Lecture Notes: A Nanobody Against the Thioredoxin-like Protein Clot

The target is the thioredoxin-like protein Clot from Mesangiospermae; the sequence shown may be one domain of it.

Target sequence, numbered from its first residue: MPLKLLDATISTFDSVFEKFRAEAPKNKANLIVFLADKDPSTSLSWCPDCVRAEPVIYKKLEATADDVALLRAYVGDRPTWRNPVHPWRVDSRFKLTGVPTLVRWENDAIKGRLEDHEAHVERKIDALVAGN

Starting nanobody, numbered straight along the chain rather than by an antibody scheme: QVQLVETGGGLVQPGGSLKLSCAASGSIVSSYDVGWYRQAPGKQRELVATMFRDGGTYSEDSVKGRFTISRDNAKNTVYLQMNSLKPEDTAVYYCNALRVRYDFEDYWGQGTQVTVSS

A model of the two together, with the target as the first chain:
């Protein structure tokens, strides 16, 4: 099954997230990955942990036979992320502490979470998708 | 405060080799993701390779197989071994120590020039 992909910036997140939530009952799993923005010179995230994790996440999610949605939420550039009151750092739904962060969204809440040093680990991604 | 000092740059013929060092002081280098970046004249700085805190590595496709990143925790230093150098590798090479967590830390060295003459 093709991966259902949504992309959001800080400014578009509310509208994209509402679409994500509305479509969530159709899917076996609904995930959000918080990522550092792409560096214009390389088309790669400015955070190397995101560079390492992204292809692994996409590979695992694209290989599943089930309907899976992934919302990619871009946190902004390095100066924007440096802000200790970044919107998603202070948002009670997410309480974001690092990037990449991969979460399972279920029953209108986070039901599983992989932090920045975990989000590239294939077995942990598989478990998150399965709901374990 | 973390201070990063790059060394090992220089002039080399195509096909030659250089080993860059990024020595850290003020903190333990293995507490950070340490990346090598390069900037050619008129270009934006780009990622070349990364040593992650867990010991894993990443290298850009353009240098994969030619450049190897390594770390010596006892010397608090990250290295970039550059083999099979090409003129397009000519750039100032910078070391970056990055922690993306809540206490975000982003330290850069002063850079070291690598010139590959054709």

Every structure and every binding outcome in these notes comes from calculation; none was measured at the bench.

1. The first design makes two swaps in the starting nanobody, which serves as the first current lead: Phe52 to Leu in CDR2 and Tyr102 to Ser in CDR3. Phe52 lies against the target's Pro48, Asp49 and Arg52. Tyr102 works through its backbone, which hydrogen-bonds to the target's Arg89 and to the backbone of Thr97. The pair is predicted to bind worse, so the lead stays as it was. In the model, Leu52 still touches the same three target residues, and Ser102 keeps both backbone hydrogen bonds. Nearby, the binder's Arg53 gains a salt bridge with the target's Asp49. A likely reason is that leucine, smaller than phenylalanine and without its ring, covers the same patch less fully, though the swap at 102 may contribute.

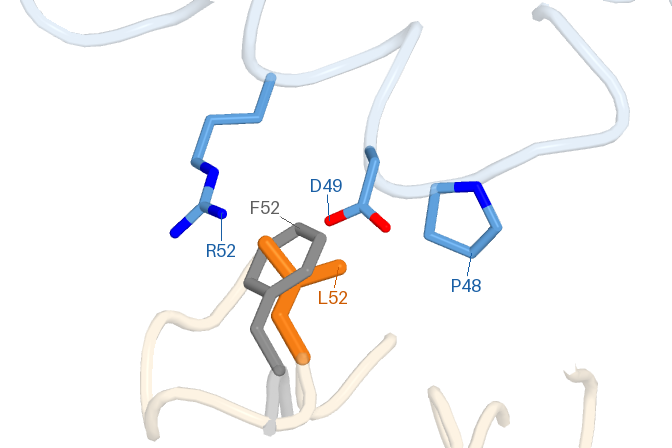
Close-up of Phe52 to Leu, with the old side chain in gray, the new one in orange and the target's Pro48, Asp49 and Arg52 in blue. The close-ups each come from a single predicted structure, whose polar contacts are dashed; some don't hold up in repeat predictions, and the text doesn't count them.

2. The next design swaps Phe52 to Glu and Asp106 to Asn. In the lead, Phe52 covers the target's Pro48, Asp49 and Arg52, while Asp106, late in CDR3, forms salt bridges with the target's Arg78 and Arg82. This design is predicted to bind much worse, and it is set aside. The model gives no reliable placement for the altered binder, so new contacts cannot be read. One plausible cause is that asparagine has no charge with which to answer the two arginines; the effect of Glu52 cannot be separated from it.

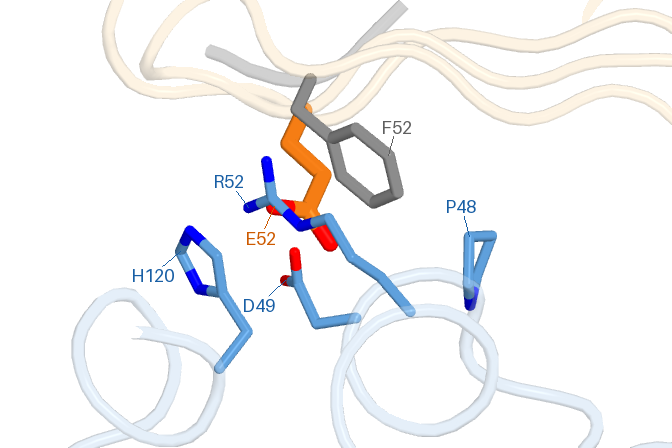
Close-up of Phe52 to Glu, with the variant laid onto the earlier design's pose, near the target's Pro48, Asp49, Arg52 and His120.

3. Here both swaps fall in CDR2: Phe52 to Leu and Asp54 to Leu. Phe52 has the contacts already described, and Asp54 forms a salt bridge with the target's Arg52. Predicted binding drops sharply, and the current lead is kept. Again the computed complex is too uncertain to list contacts. Leucine carries no charge, so the link from position 54 to Arg52 is probably lost, which may account for much of the drop. Leu52 also appeared in the first design, where the predicted loss was smaller, but its partner there was different.

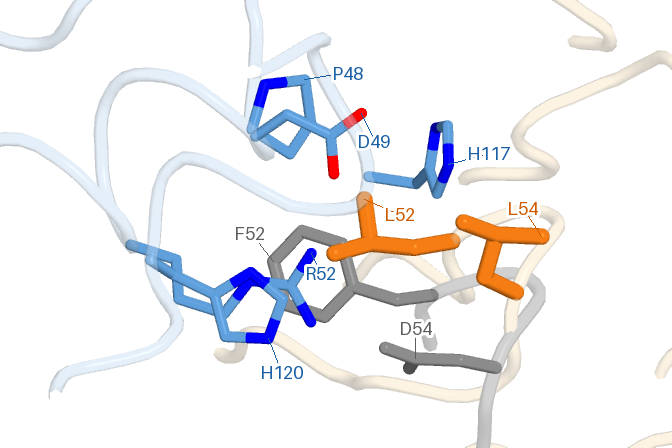
Close-up of Phe52 to Leu and Asp54 to Leu, with the target's Pro48, Asp49, Arg52, His117 and His120.

4. This design swaps Arg53 to Tyr in CDR2 and Phe104 to His in CDR3. Arg53 forms a salt bridge with the target's Asp116 and a hydrogen bond to His117. Phe104 nestles among the target's Trp46, Arg78, Trp81 and Arg82. The result is predicted to bind much worse than the lead, which does not change. No trustworthy docked arrangement emerges from the model. Histidine is smaller and more polar than phenylalanine, so it probably suits a site bordered by two tryptophans less well. Losing the positive charge at 53 could matter too.

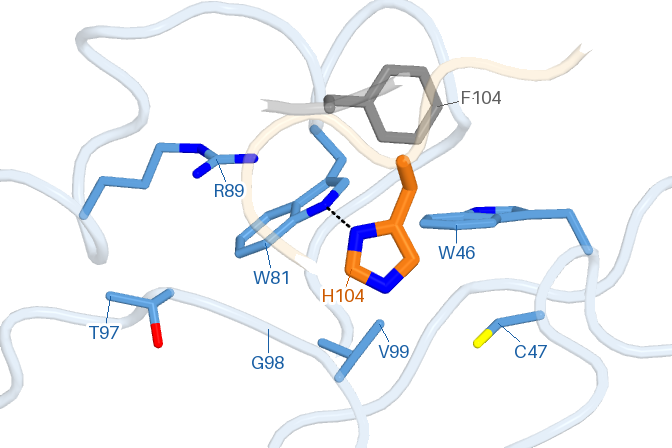
Close-up of Phe104 to His, with the target's Trp46, Cys47, Trp81, Arg89, Thr97, Gly98 and Val99.

5. Two CDR3 residues change next: Asn96 to Asp and Tyr102 to Leu. Asn96 hydrogen-bonds to the target's Arg78, and Tyr102 makes its two backbone hydrogen bonds, to Arg89 and Thr97. Compared with the lead, this design is predicted to bind much worse, and neither swap is carried forward. The modelled pose is not dependable enough to show what replaces the old contacts. The chemistry offers no clear explanation: an added negative charge near Arg78 might have been expected to help, and the contacts of residue 102 come from its backbone, not its side chain.

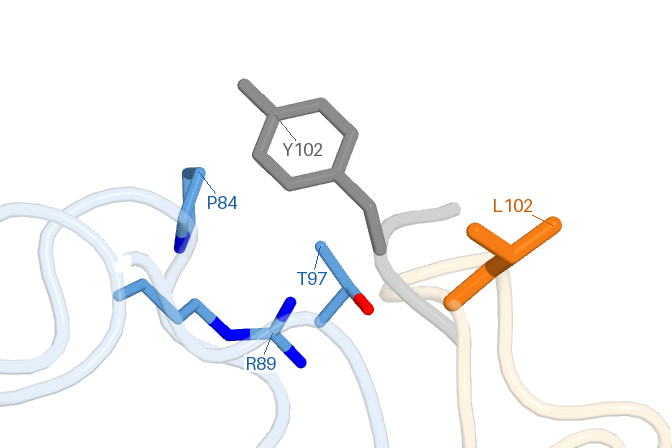
Close-up of Tyr102 to Leu, with the target's Pro84, Arg89 and Thr97.

6. Now Phe52 to Leu is paired with Phe104 to Trp. The two phenylalanines cover different patches: Phe52 meets the target's Pro48, Asp49 and Arg52, and Phe104 meets Trp46, Arg78, Trp81 and Arg82. The combination is predicted to bind much worse, leaving the lead in place. The prediction does not commit to one way of docking. Tryptophan is aromatic like phenylalanine but larger, so it may be too bulky for the space at 104. Leu52 could also share the blame.

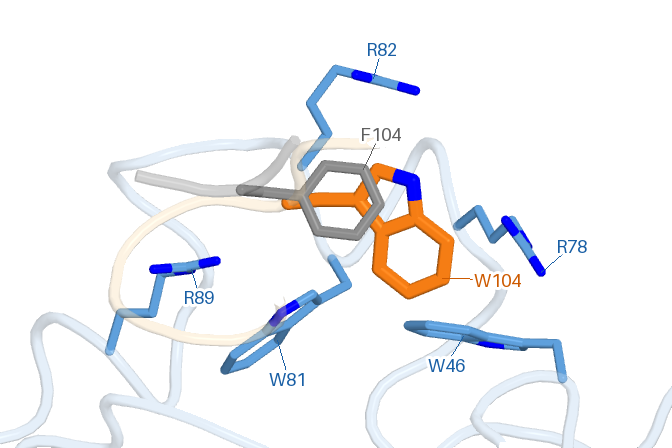
Close-up of Phe104 to Trp, with the variant laid onto the earlier design's pose, near the target's Trp46, Arg78, Trp81, Arg82 and Arg89.

7. Two neighbors in CDR3 are swapped: Arg101 to His and Tyr102 to Gly. Arg101 hydrogen-bonds to the target's Thr97 and forms salt bridges with Glu115 and Asp116, while Tyr102 contributes its backbone hydrogen bonds to Arg89 and Thr97. This design is predicted to bind better and becomes the current lead, with both swaps carried forward. His101 now hydrogen-bonds to Thr97 and Asp116 and lies against both. Gly102 keeps both backbone hydrogen bonds. The binder's Val100 gains contact with the target's Trp81, while Leu98 loses Trp46. Since Tyr102 had no listed side-chain contact with the target, trimming it to glycine probably costs little. Which swap brings the gain is not resolved.

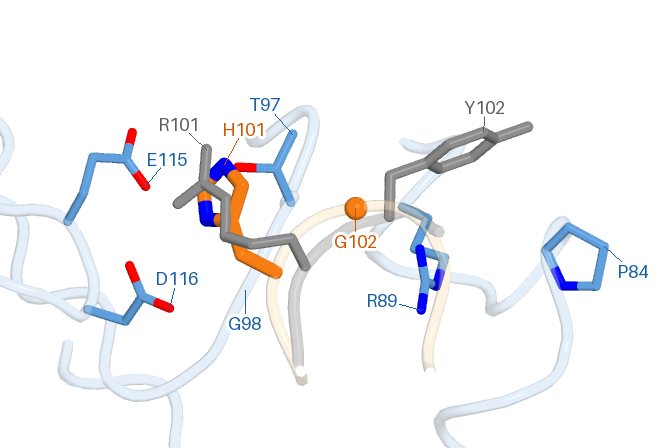
Close-up of Arg101 to His and Tyr102 to Gly, with the target's Pro84, Arg89, Thr97, Gly98, Glu115 and Asp116.

8. Starting from the new lead, this design swaps Asp54 to Leu and Gly102 to Phe. Asp54 holds the salt bridge with the target's Arg52; Gly102 holds the backbone hydrogen bonds to Arg89 and Thr97. Predicted binding is much worse, and the lead stands. This time the contacts can be read. Leu54 touches the target's His117 instead of pairing with Arg52, and Phe102 keeps the hydrogen bond to Arg89 but not the one to Thr97. The binder's His101 also loses its hydrogen bond to Thr97. The missing charge pair at 54 is a likely factor, alongside the disturbance in CDR3.

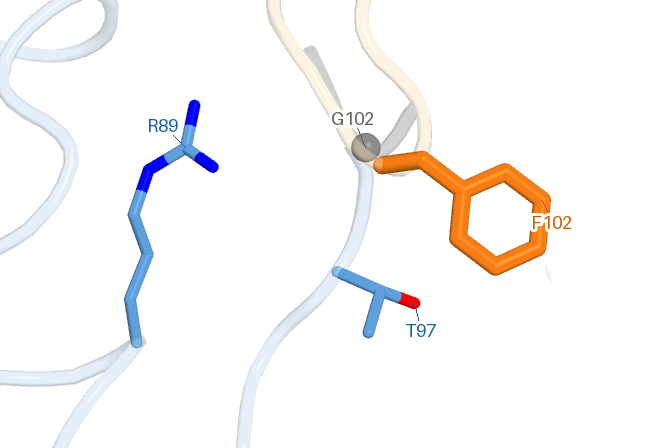
Close-up of Gly102 to Phe, with the target's Arg89 and Thr97.

9. Gly102 to Lys is combined with Asp106 to Phe. Gly102 has its usual two backbone hydrogen bonds, and in the current lead Asp106 forms a salt bridge with the target's Arg78. The design is predicted to bind much worse and is not adopted. Its docked position is too poorly defined to interpret. Phenylalanine cannot offer Arg78 a negative charge, which is a reasonable partial explanation; the part played by Lys102 remains open.

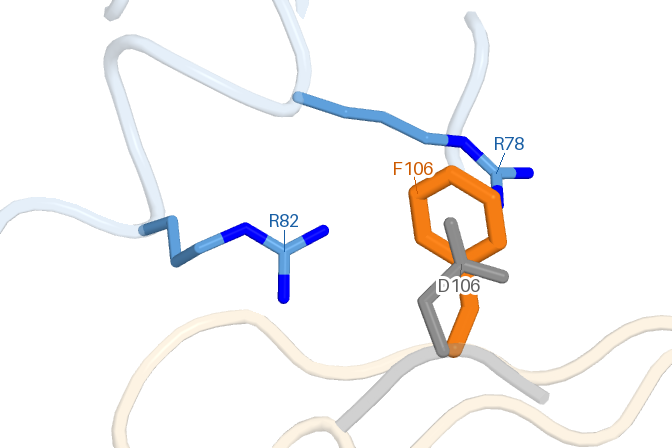
Close-up of Asp106 to Phe, with the variant laid onto the earlier design's pose, near the target's Arg78 and Arg82.

10. The swaps here are Tyr58 to Ile, at the far end of CDR2, and Gly102 to Arg. Tyr58 rests on the target's Val51, and Gly102 bonds through its backbone to Arg89 and Thr97. This design is predicted to bind about as well as the lead, so the lead is retained. Ile58 reaches Pro48, Val51 and Arg52, and Arg102 preserves both backbone hydrogen bonds. Elsewhere, however, His101 loses its hydrogen bond to the target's Asp116, and Leu98 loses contact with Arg78. The gains and losses may roughly cancel.

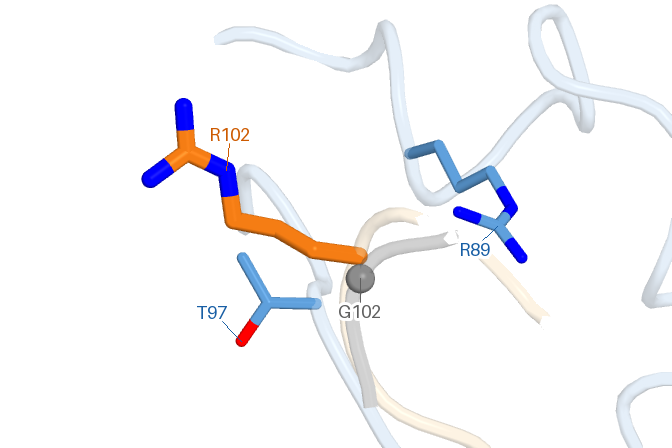
Close-up of Gly102 to Arg, with the target's Arg89 and Thr97.

11. CDR2 takes both swaps: Phe52 to Pro and Tyr58 to Gln. Phe52 spans the target's Pro48, Asp49 and Arg52, and Tyr58 touches Val51. The outcome is a much worse predicted binder, and the lead holds. Pro52 now meets only Arg52, whereas Gln58 still touches Val51. The binder's Leu98 also loses Arg78. Proline is smaller than phenylalanine and not aromatic, so the reduced coverage around Pro48 is a likely contributor.

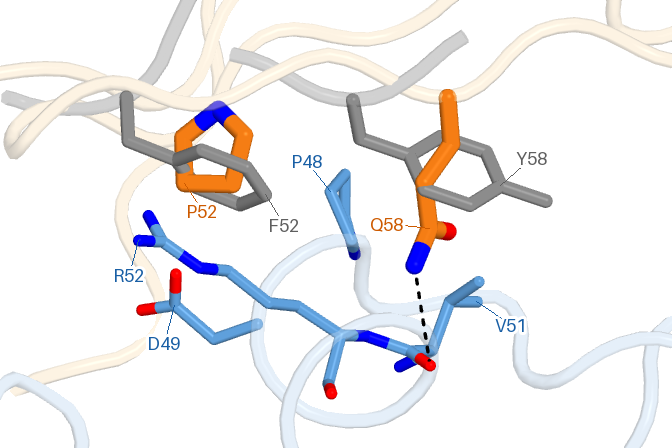
Close-up of Phe52 to Pro and Tyr58 to Gln, with the target's Pro48, Asp49, Val51 and Arg52.

12. Tyr58 to Trp is tried with Asp106 to Glu. Before the change, Tyr58 touches the target's Val51 and Asp106 pairs with Arg78. Together the swaps are predicted to bind better, and the design becomes the current lead. Trp58 touches Leu44 as well as Val51, and Glu106 keeps the salt bridge with Arg78. The binder's Leu47 and Leu98 both gain contact with Pro48, though Leu98 gives up Arg78. The larger aromatic ring system at 58 probably helps by covering more nonpolar surface, but the share due to Glu106 is unknown.

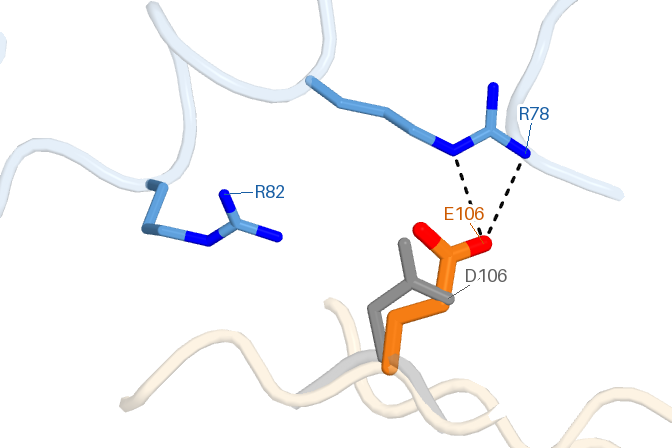
Close-up of Asp106 to Glu, with the target's Arg78 and Arg82.

13. This design swaps Thr50 to Leu and Arg53 to Lys, both in CDR2. Thr50 sits against the target's Pro48, and Arg53 forms a salt bridge with Asp116. Predicted binding is essentially unchanged, so the lead is kept. Leu50 touches Val51 in addition to Pro48, and Lys53 pairs with Asp49 rather than Asp116. In exchange, the binder's Phe52 loses contact with Asp49 and Leu47 loses Pro48. Lysine keeps the positive charge, which may be why this swap is tolerated in this pairing.

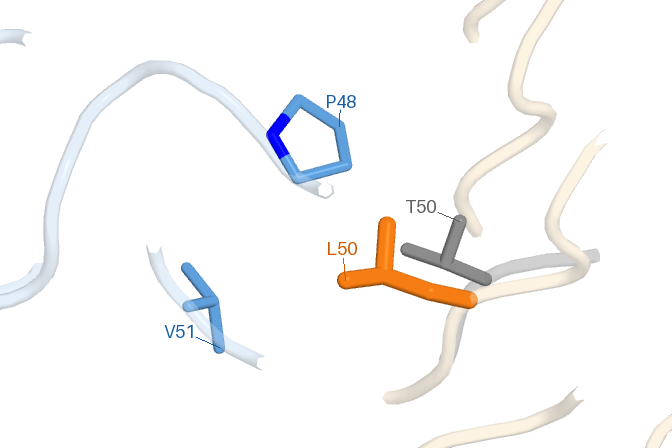
Close-up of Thr50 to Leu, with the target's Pro48 and Val51.

14. Next come Thr50 to Asp and Glu106 to Leu. In the lead, Thr50 touches the target's Pro48, and Glu106 forms a salt bridge with Arg78. The design is predicted to bind much worse and goes no further. The whole binder is modelled in a different position: Asp50 now forms salt bridges with Arg78 and Arg82, while Leu106 has no lasting contact with the target. Leucine cannot supply the charge that Glu106 offered Arg78, and the new pairs from Asp50 apparently do not make up for what is lost.

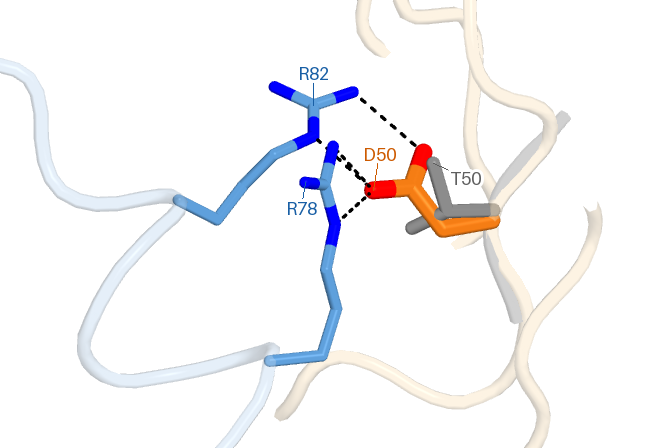
Close-up of Thr50 to Asp, with the old binder laid onto the new pose, near the target's Arg78 and Arg82.

15. The swaps are Asp33 to Asn in CDR1 and Leu98 to Met in CDR3. Asp33 sits close to the target's Asp49, a residue of the same charge, and Leu98 touches Pro48. This design is predicted to bind better and takes over as the current lead. Asn33 forms a hydrogen bond to Asp49, and Met98 reaches both Trp46 and Pro48, although the binder's Leu47 loses Pro48. Removing a negative charge that faced another is a likely benefit; Met98 may add to it.

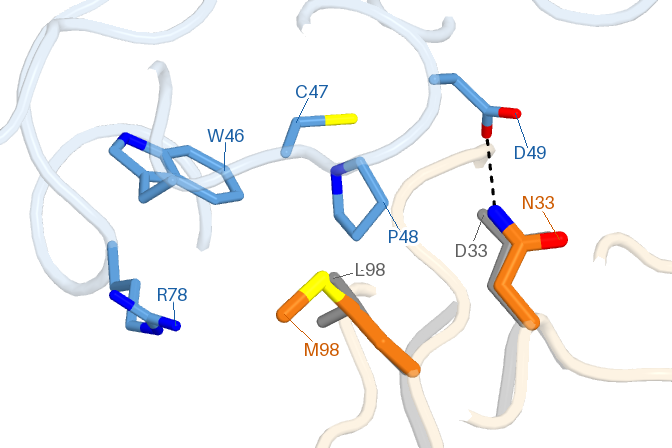
Close-up of Leu98 to Met and Asp33 to Asn, with the target's Trp46, Cys47, Pro48, Asp49 and Arg78.

16. Trp58 to Phe is paired with Gly102 to Ala. Trp58 touches the target's Leu44 and Val51, and Gly102 supplies the backbone hydrogen bonds to Arg89 and Thr97. The pair is predicted to bind worse, so the lead is not replaced. Phe58 reaches Val51 but no longer Leu44, while Ala102 keeps both hydrogen bonds. The smaller ring at 58 is the more visible loss, though Ala102 cannot be ruled out as a contributor.

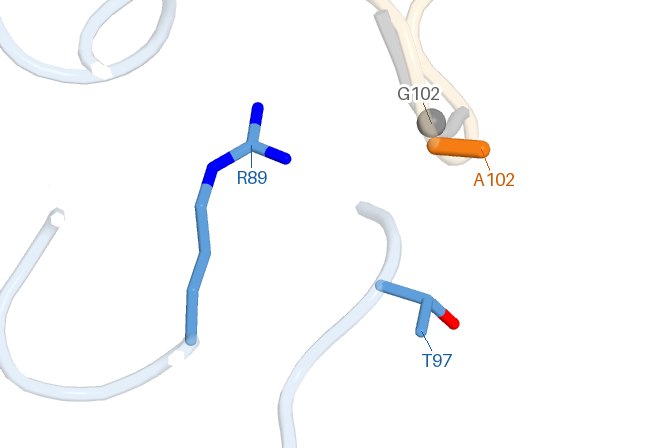
Close-up of Gly102 to Ala, with the target's Arg89 and Thr97.

The best design overall is therefore number 15, which is predicted to bind much better than the starting nanobody. It carries six swaps: Asp33 to Asn, Tyr58 to Trp, Leu98 to Met, Arg101 to His, Tyr102 to Gly and Asp106 to Glu.

Final nanobody sequence: QVQLVETGGGLVQPGGSLKLSCAASGSIVSSYNVGWYRQAPGKQRELVATMFRDGGTWSEDSVKGRFTISRDNAKNTVYLQMNSLKPEDTAVYYCNAMRVHGDFEEYWGQGTQVTVSS

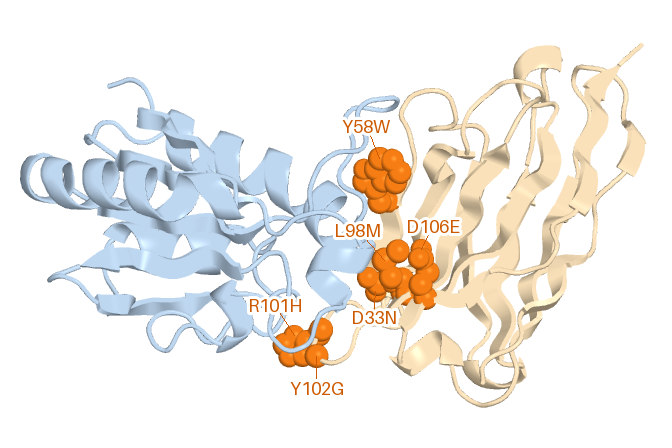
The whole final complex, with the target in pale blue, the binder in pale orange and the side chains that differ from the start as orange spheres.

What does this target want from a binder? Every design here changed two residues at once, so each lesson describes what the predictions favor, not a proven effect of one residue.

Around the target's Pro48, Val51 and Arg52, the predictions favor a broad aromatic side chain at 52 and at 58. Phe52 outlasted Leu, Glu and Pro, and Trp58, which also reaches Leu44, is the best-supported choice at its position. Asp54 should keep its negative charge for Arg52, since both designs with leucine there fared much worse. Near Asp49, an uncharged polar residue such as Asn33 looks preferable to another acid.

In CDR3, Phe104 appears well sized for the site formed by Trp46, Arg78, Trp81 and Arg82; designs with His or Trp there did much worse. Position 106 calls for an acid facing Arg78. Asp and Glu both appear in leads, while designs with Asn, Phe or Leu lost heavily. Met98 and His101 sit in improved designs, but their separate worth is untested. At 102, the backbone hydrogen bonds to Arg89 and Thr97 matter more visibly than any side chain, and glycine is the favored choice so far.

The main things to avoid are uncharged residues where the target presents arginine, acids beside Asp49, and small or polar replacements for the aromatic residues at the core of the interface.